# Side-chain recognition between an antibody Fv and a DUF424 family protein

The target is a DUF424 family protein from the TACK group. All structures and binding effects described here come from computation rather than experiment.

Target sequence: MSRDIFYVDIRYSPRYGQFITVYDKDVKERHEVFKDKTYTKIVNKDELIQLFKSSISIILYGKKCIEIGIKERFIHPDAVAKQYGVEVAIYIDTRRS

Starting Fv: VH: QVQLVQSGAEVKKPGSSVKVSCKASGGPIFLLAISWVRQAPGQGLEWMGWILQIRGLENYAQKFQGRVIITADESSNTAYMELNSLKSEDTAVYYCAKVDYFYTRRSEPKPTEAMDIWGQGTMVTVSS VL: DIVLTQTPLSLPVSLGDQASISCRSSQSLLQSNGNTSLHWYLQKPGQSPKLLIYKVSNRASGVPDRFSGSGSGTDFTLKISRVEAEDLGVYFCSQSPLYTPFTFGAGTKLELK

Binder residues are marked HC (heavy chain) or LC (light chain), and unmarked residues are the target's. Numbering is sequential along each chain.

In the starting design, CDR-H1 and CDR-H2 gather around target Tyr16 and Phe19, with HC Arg55 hydrogen-bonding to Ile20, Thr21 and Ser57. Framework residue HC Glu74 forms a salt bridge with Arg15. CDR-H3 lies over Ile90, Ile92 and His76, while the light chain reaches from Asp78 to Val88. Each mutant is compared with the template, the best design up to that point.

1. HC Pro111 to Val is predicted to be beneficial. The CDR-H3 proline has no steady contact, whereas valine packs against target His76 and Ala79, and CDR-L1 gains hydrogen bonds to the neighboring target backbone. A small branched side chain appears to suit this patch. The mutant becomes the template.

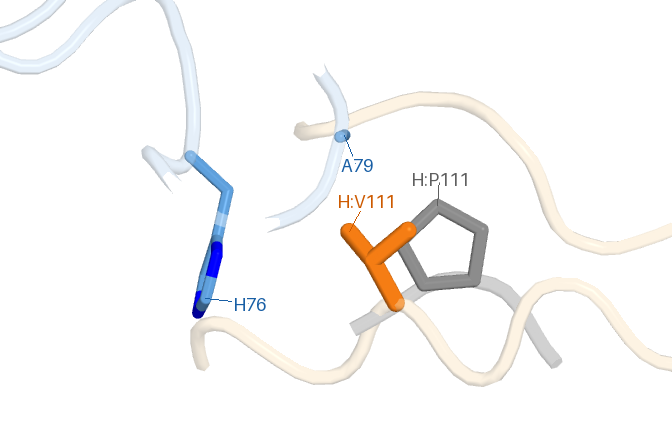
HC Pro111 to Val beside target His76 and Ala79, with the old side chain gray, the new one orange and target residues blue. In every panel, a dashed line is a polar contact in that particular model; a bond that most other predictions lack is treated as absent in the text.

2. HC Leu52 to Phe is predicted to bind far worse. Either side chain at this CDR-H2 position packs on target Ile92, but HC Val111 loses His76. The ring may be too bulky, although the contacts hardly explain so large a penalty.

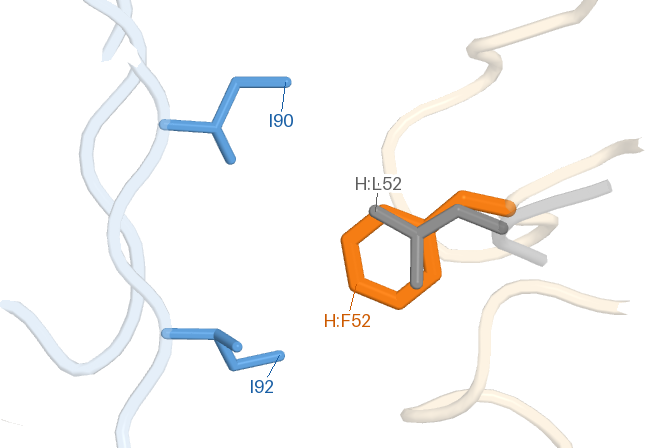
HC Leu52 to Phe with target Ile90 and Ile92.

3. HC Ile54 to Tyr is computed to be strongly unfavorable. Isoleucine rests against the rings of target Tyr16 and Phe19, and tyrosine leaves both for Ser57. The larger residue probably cannot fit the same hydrophobic niche.

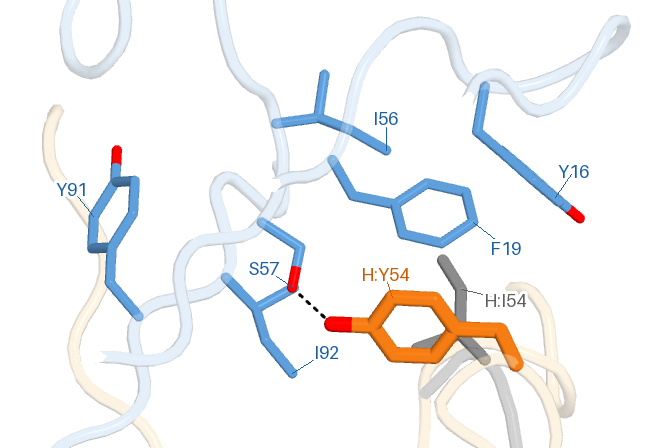
HC Ile54 to Tyr with target Tyr16, Phe19 and Ser57.

4. LC Tyr99 to Phe is predicted to be neutral. The CDR-L3 ring still covers target Gln83 and Val88 and now reaches Ile90, suggesting that the hydroxyl contributes little. The template keeps tyrosine.

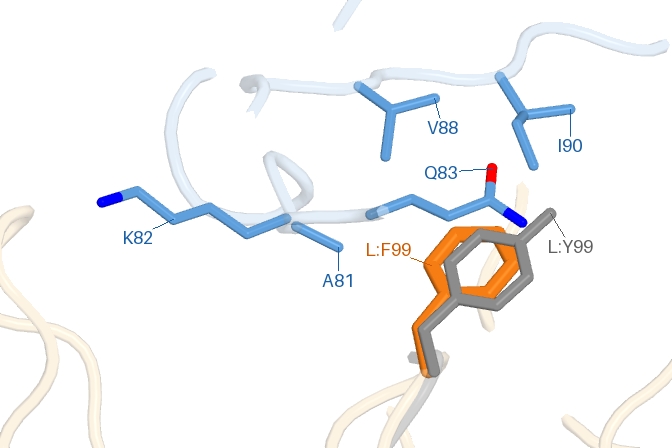
LC Tyr99 to Phe with target Gln83, Val88 and Ile90.

5. With LC Gln31 to Tyr, the mutant is predicted to bind worse. The CDR-L1 glutamine only grazes target Val80, and tyrosine finds no lasting partner. Elsewhere, HC Arg106 approaches the similarly charged Arg95, which may add to the cost.

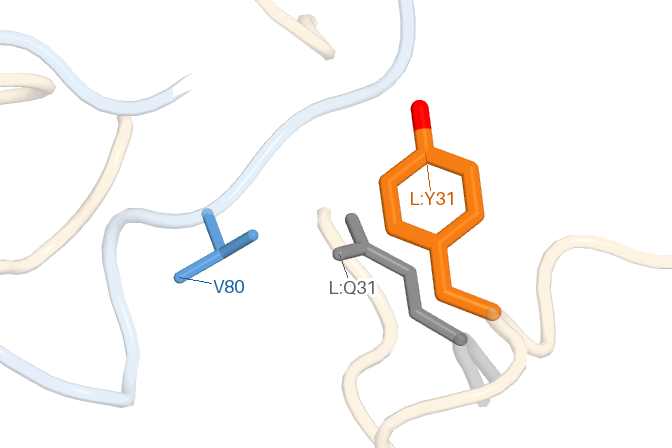
LC Gln31 to Tyr near target Val80.

6. HC Arg55 to Lys, LC Asn33 to Ser and LC Leu98 to Gly are together predicted to be highly deleterious. The mutant cannot be placed reliably on the target, so its contacts are unknown. In the template, the arginine hydrogen-bonds to target Ile20, Thr21 and Ser57, the asparagine bonds to the Pro77 backbone, and the leucine covers Ala81. Lysine cannot reproduce a guanidinium group's spread of donors, but any of the substitutions could be responsible.

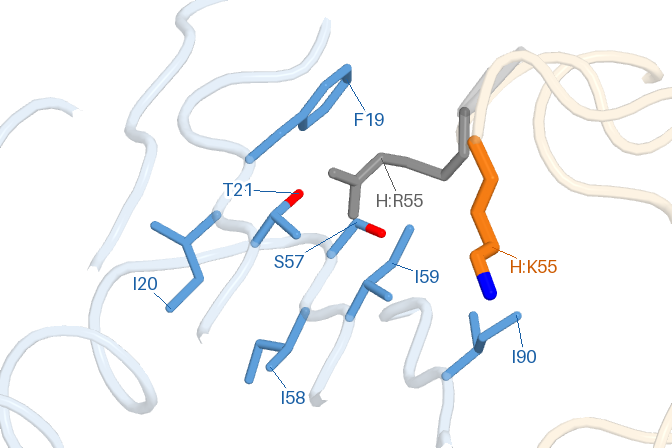
HC Arg55 to Lys, laid onto the template's pose, with target Phe19, Ile20, Thr21 and Ser57.

7. HC Tyr101 to Leu, HC Tyr103 to Ser and HC Glu113 to Gln are jointly computed to be favorable. Position 101 remains at the fringe of target Ala79. At 103, ring packing on Phe74, Ile75 and His76 gives way to hydrogen bonds with the Phe74 and His76 backbone, plus main-chain pairing with Ile90 and Ile92. HC Thr104 extends that pairing to Thr94. HC Gln113 bonds to the Asp78 backbone and removes a negative charge near that acid. A closer backbone fit and less repulsion are both plausible causes, and neither is isolated. All three substitutions enter the template.

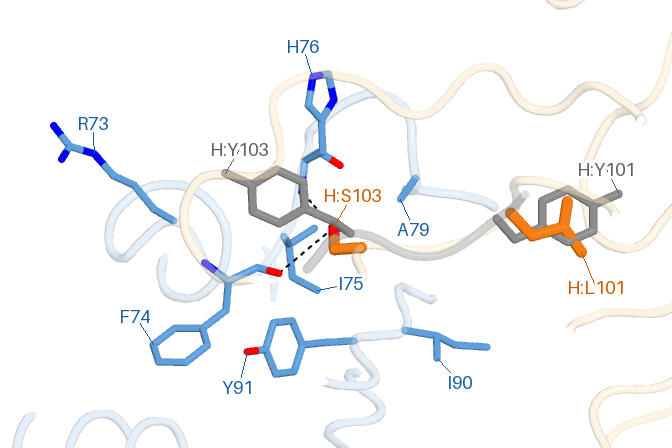
HC Tyr103 to Ser and HC Tyr101 to Leu with target Phe74, His76, Ala79 and Ile90.

8. The combination of HC Gln113 to Leu, LC Asn33 to Asp and LC Tyr99 to Met is predicted to bind worse. Leucine cannot keep the hydrogen bond to target Asp78. Aspartate exchanges the Pro77 backbone bond for packing on Val80, and methionine meets Gln83 instead of Ala81, Val88 and Ile90. Lost donors and lost hydrophobic cover may both matter.

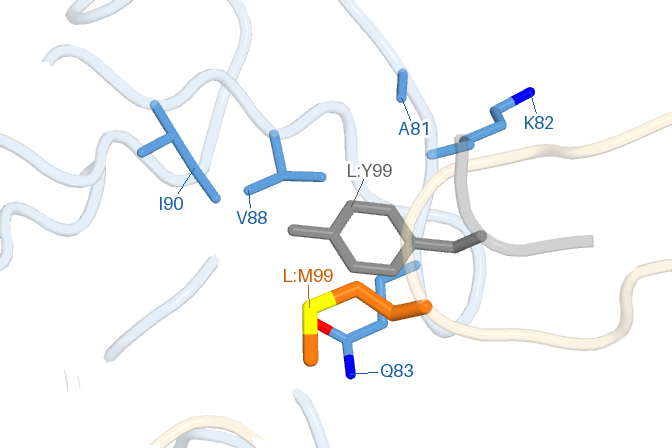
LC Tyr99 to Met with target Ala81, Gln83, Val88 and Ile90.

9. HC Leu57 to Pro, HC Leu101 to Met and HC Lys110 to Arg are, as a set, computed to be very unfavorable. The original residues make only glancing contacts. In the mutant the Fv shifts, bringing the proline to target Tyr61 and Gln83 and the methionine to Ala81 and Ile90, while the arginine has no steady partner. HC Leu31 and HC Leu52 lose hydrophobic contacts, for which the new ones apparently do not compensate.

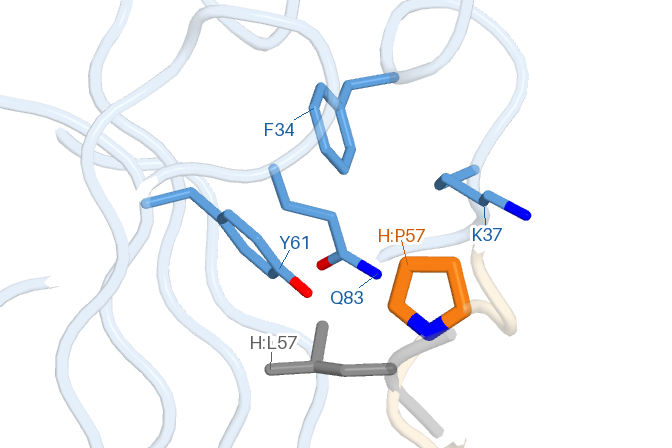
HC Leu57 to Pro, with the old binder laid onto the new pose, near target Tyr61 and Gln83.

10. HC Phe30 to Ser is predicted to be deleterious. The CDR-H1 ring packs against target Tyr16, and serine offers a hydrogen bond instead. That bond, which must compete with water, seems a poor exchange for aromatic packing.

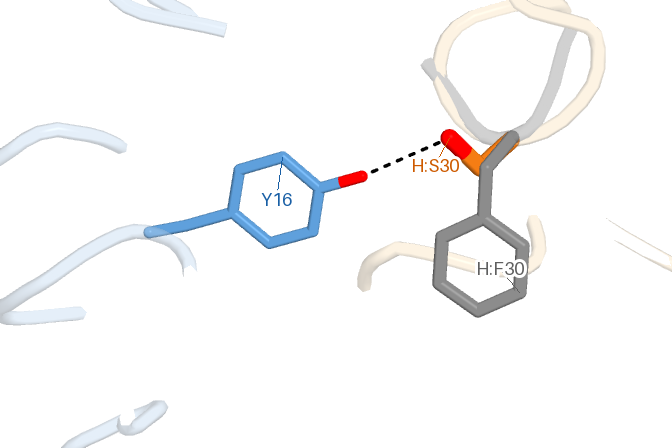
HC Phe30 to Ser beside target Tyr16.

11. A mutant carrying HC Ile54 to Val, HC Ser103 to Val and LC Leu98 to Ile is predicted to bind worse. HC Val54 keeps target Phe19 but loses Tyr16, and LC Ile98 keeps Ala81 but loses Ala79. HC Val103 packs on Phe74, Ile75, His76 and Tyr91, yet of serine's hydrogen bonds only the main-chain link to Ile92 survives. Each substitution gives something up, so the cause remains unresolved.

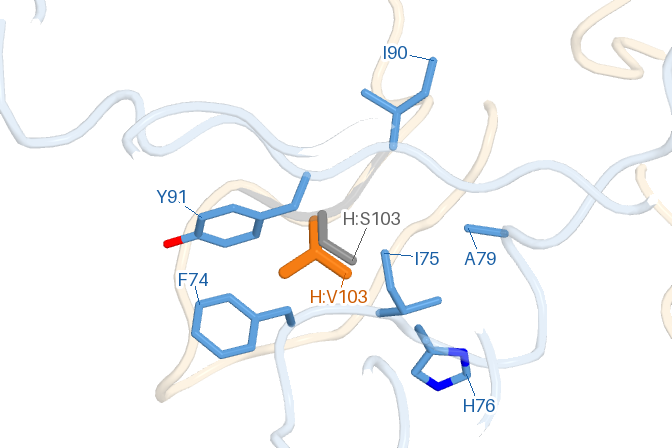
HC Ser103 to Val with target Phe74, Ile75, His76 and Tyr91.

12. Reverting HC Val111 to Pro is computed to be unfavorable. Proline now reaches target His76 and Ala79 but lacks valine's contact with Asp78, and packing is also lost in CDR-H1 and CDR-H2. As in the first mutant, valine is preferred, perhaps because proline constrains the loop.

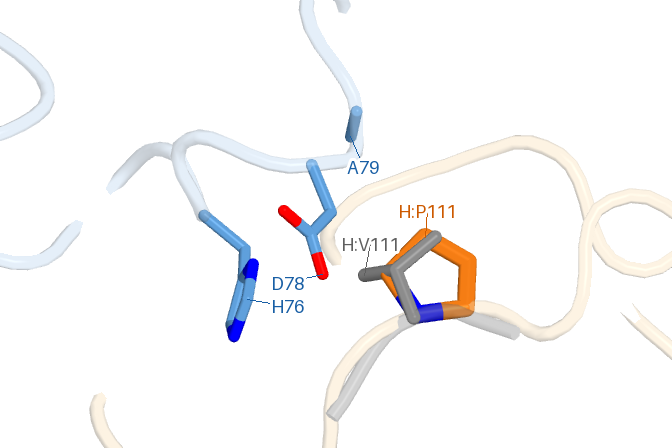
HC Val111 to Pro with target His76, Asp78 and Ala79.

13. HC Arg106 to Asn is predicted to bind worse. This CDR-H3 arginine forms a salt bridge and a backbone hydrogen bond with target Glu72 and packs along Arg73 and Phe74. Asparagine merely brushes Arg95, and neighboring main-chain bonds disappear. Arginine's reach and charge seem to outweigh any repulsion from nearby Lys53.

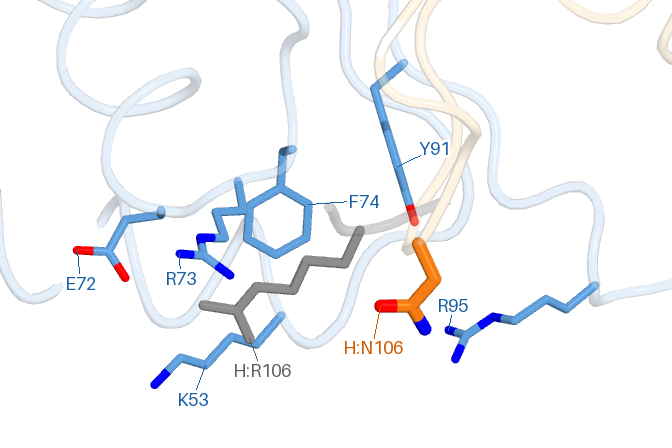
HC Arg106 to Asn with target Lys53, Glu72, Arg73, Phe74 and Arg95.

14. For HC Thr104 to Lys, the predicted effect is deleterious. Lysine still packs on target Thr94 but loses the main-chain hydrogen bond to it, and CDR-H3 also loses backbone bonds to Arg73 and Phe74. Threonine's β-branching may help hold the extended conformation needed for pairing.

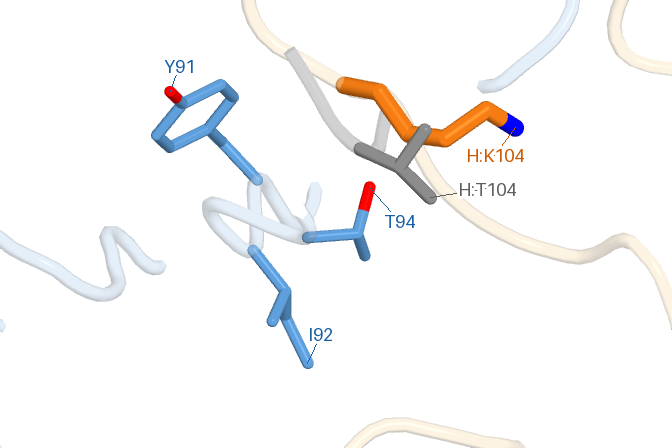
HC Thr104 to Lys with target Ile92 and Thr94.

15. LC Asn35 to Thr is predicted to bind better. Threonine gives up asparagine's hydrogen bond to target Asp78 but still packs against it. Nearby, LC Asn33 switches from the Pro77 backbone to that of Asp78 and Val80, so the gain may come from a better seating of CDR-L1. The substitution joins the template.

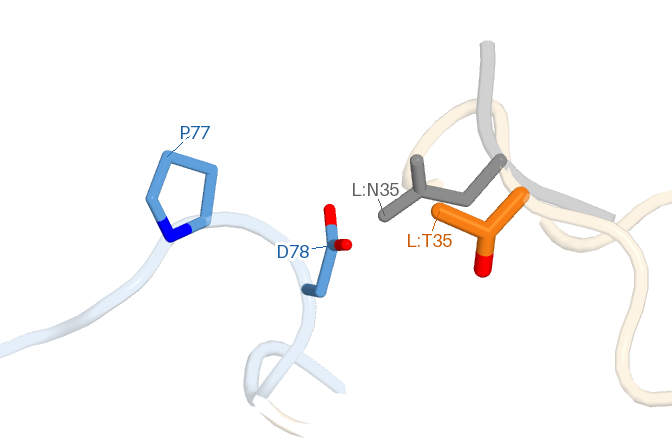
LC Asn35 to Thr with target Pro77 and Asp78.

16. HC Thr104 to His, HC Arg105 to Gly and LC Lys55 to Tyr are collectively computed to be unfavorable. Histidine, like lysine before it, loses the main-chain bond to target Thr94. Glycine gives up packing on Arg95, and tyrosine in CDR-L2 removes a salt bridge to Asp78. HC Arg106 also loses its salt bridge to Glu72. These effects cannot be separated.

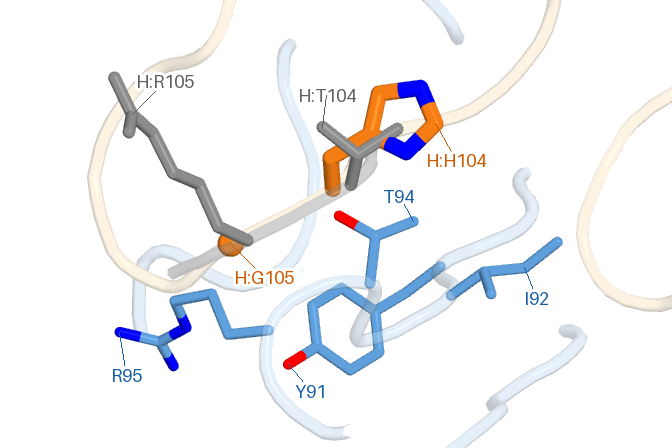
HC Thr104 to His and HC Arg105 to Gly with target Thr94 and Arg95.

The best design is mutant 15, which carries HC Tyr101 to Leu, HC Tyr103 to Ser, HC Pro111 to Val, HC Glu113 to Gln and LC Asn35 to Thr. It is predicted to bind far better than the starting design, with a confidently modelled interface.

Final Fv: VH: QVQLVQSGAEVKKPGSSVKVSCKASGGPIFLLAISWVRQAPGQGLEWMGWILQIRGLENYAQKFQGRVIITADESSNTAYMELNSLKSEDTAVYYCAKVDLFSTRRSEPKVTQAMDIWGQGTMVTVSS VL: DIVLTQTPLSLPVSLGDQASISCRSSQSLLQSNGTTSLHWYLQKPGQSPKLLIYKVSNRASGVPDRFSGSGSGTDFTLKISRVEAEDLGVYFCSQSPLYTPFTFGAGTKLELK

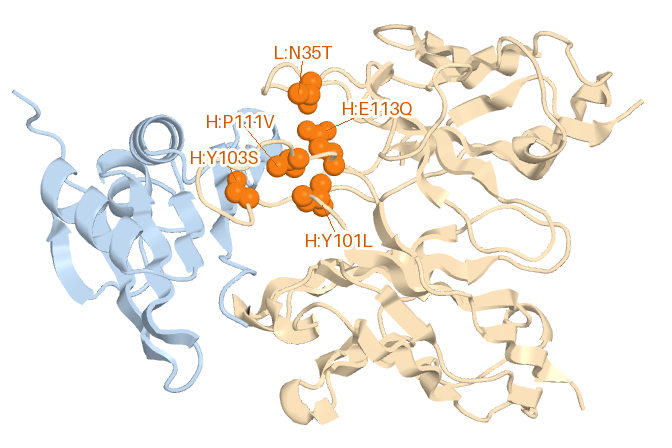
The final complex, with the target pale blue, the binder pale orange and side chains that differ from the start as orange spheres.

Against this target, the predictions favor close hydrophobic packing around Tyr16, Phe19 and Ile92, with an aromatic ring at HC 30 and aliphatic side chains at HC 52 and 54. They favor a CDR-H3 that pairs with the backbone of Ile90, Ile92 and Thr94, with threonine at HC 104, arginine at HC 106 to reach Glu72, and valine at HC 111 against His76 and Ala79. Near Asp78, threonine is preferred to asparagine at LC 35, while tyrosine and phenylalanine serve about equally at LC 99.

The best design also uses HC Ser103, HC Gln113 and LC Asn33 as donors to the target backbone, HC Arg55 toward Thr21 and Ser57, and LC Lys55 opposite Asp78, though these positions are varied only in combination. The predictions argue against aromatic rings at HC 52, HC 54 and LC 31, proline at HC 111, and substitutions that disturb the main-chain pairing of CDR-H3.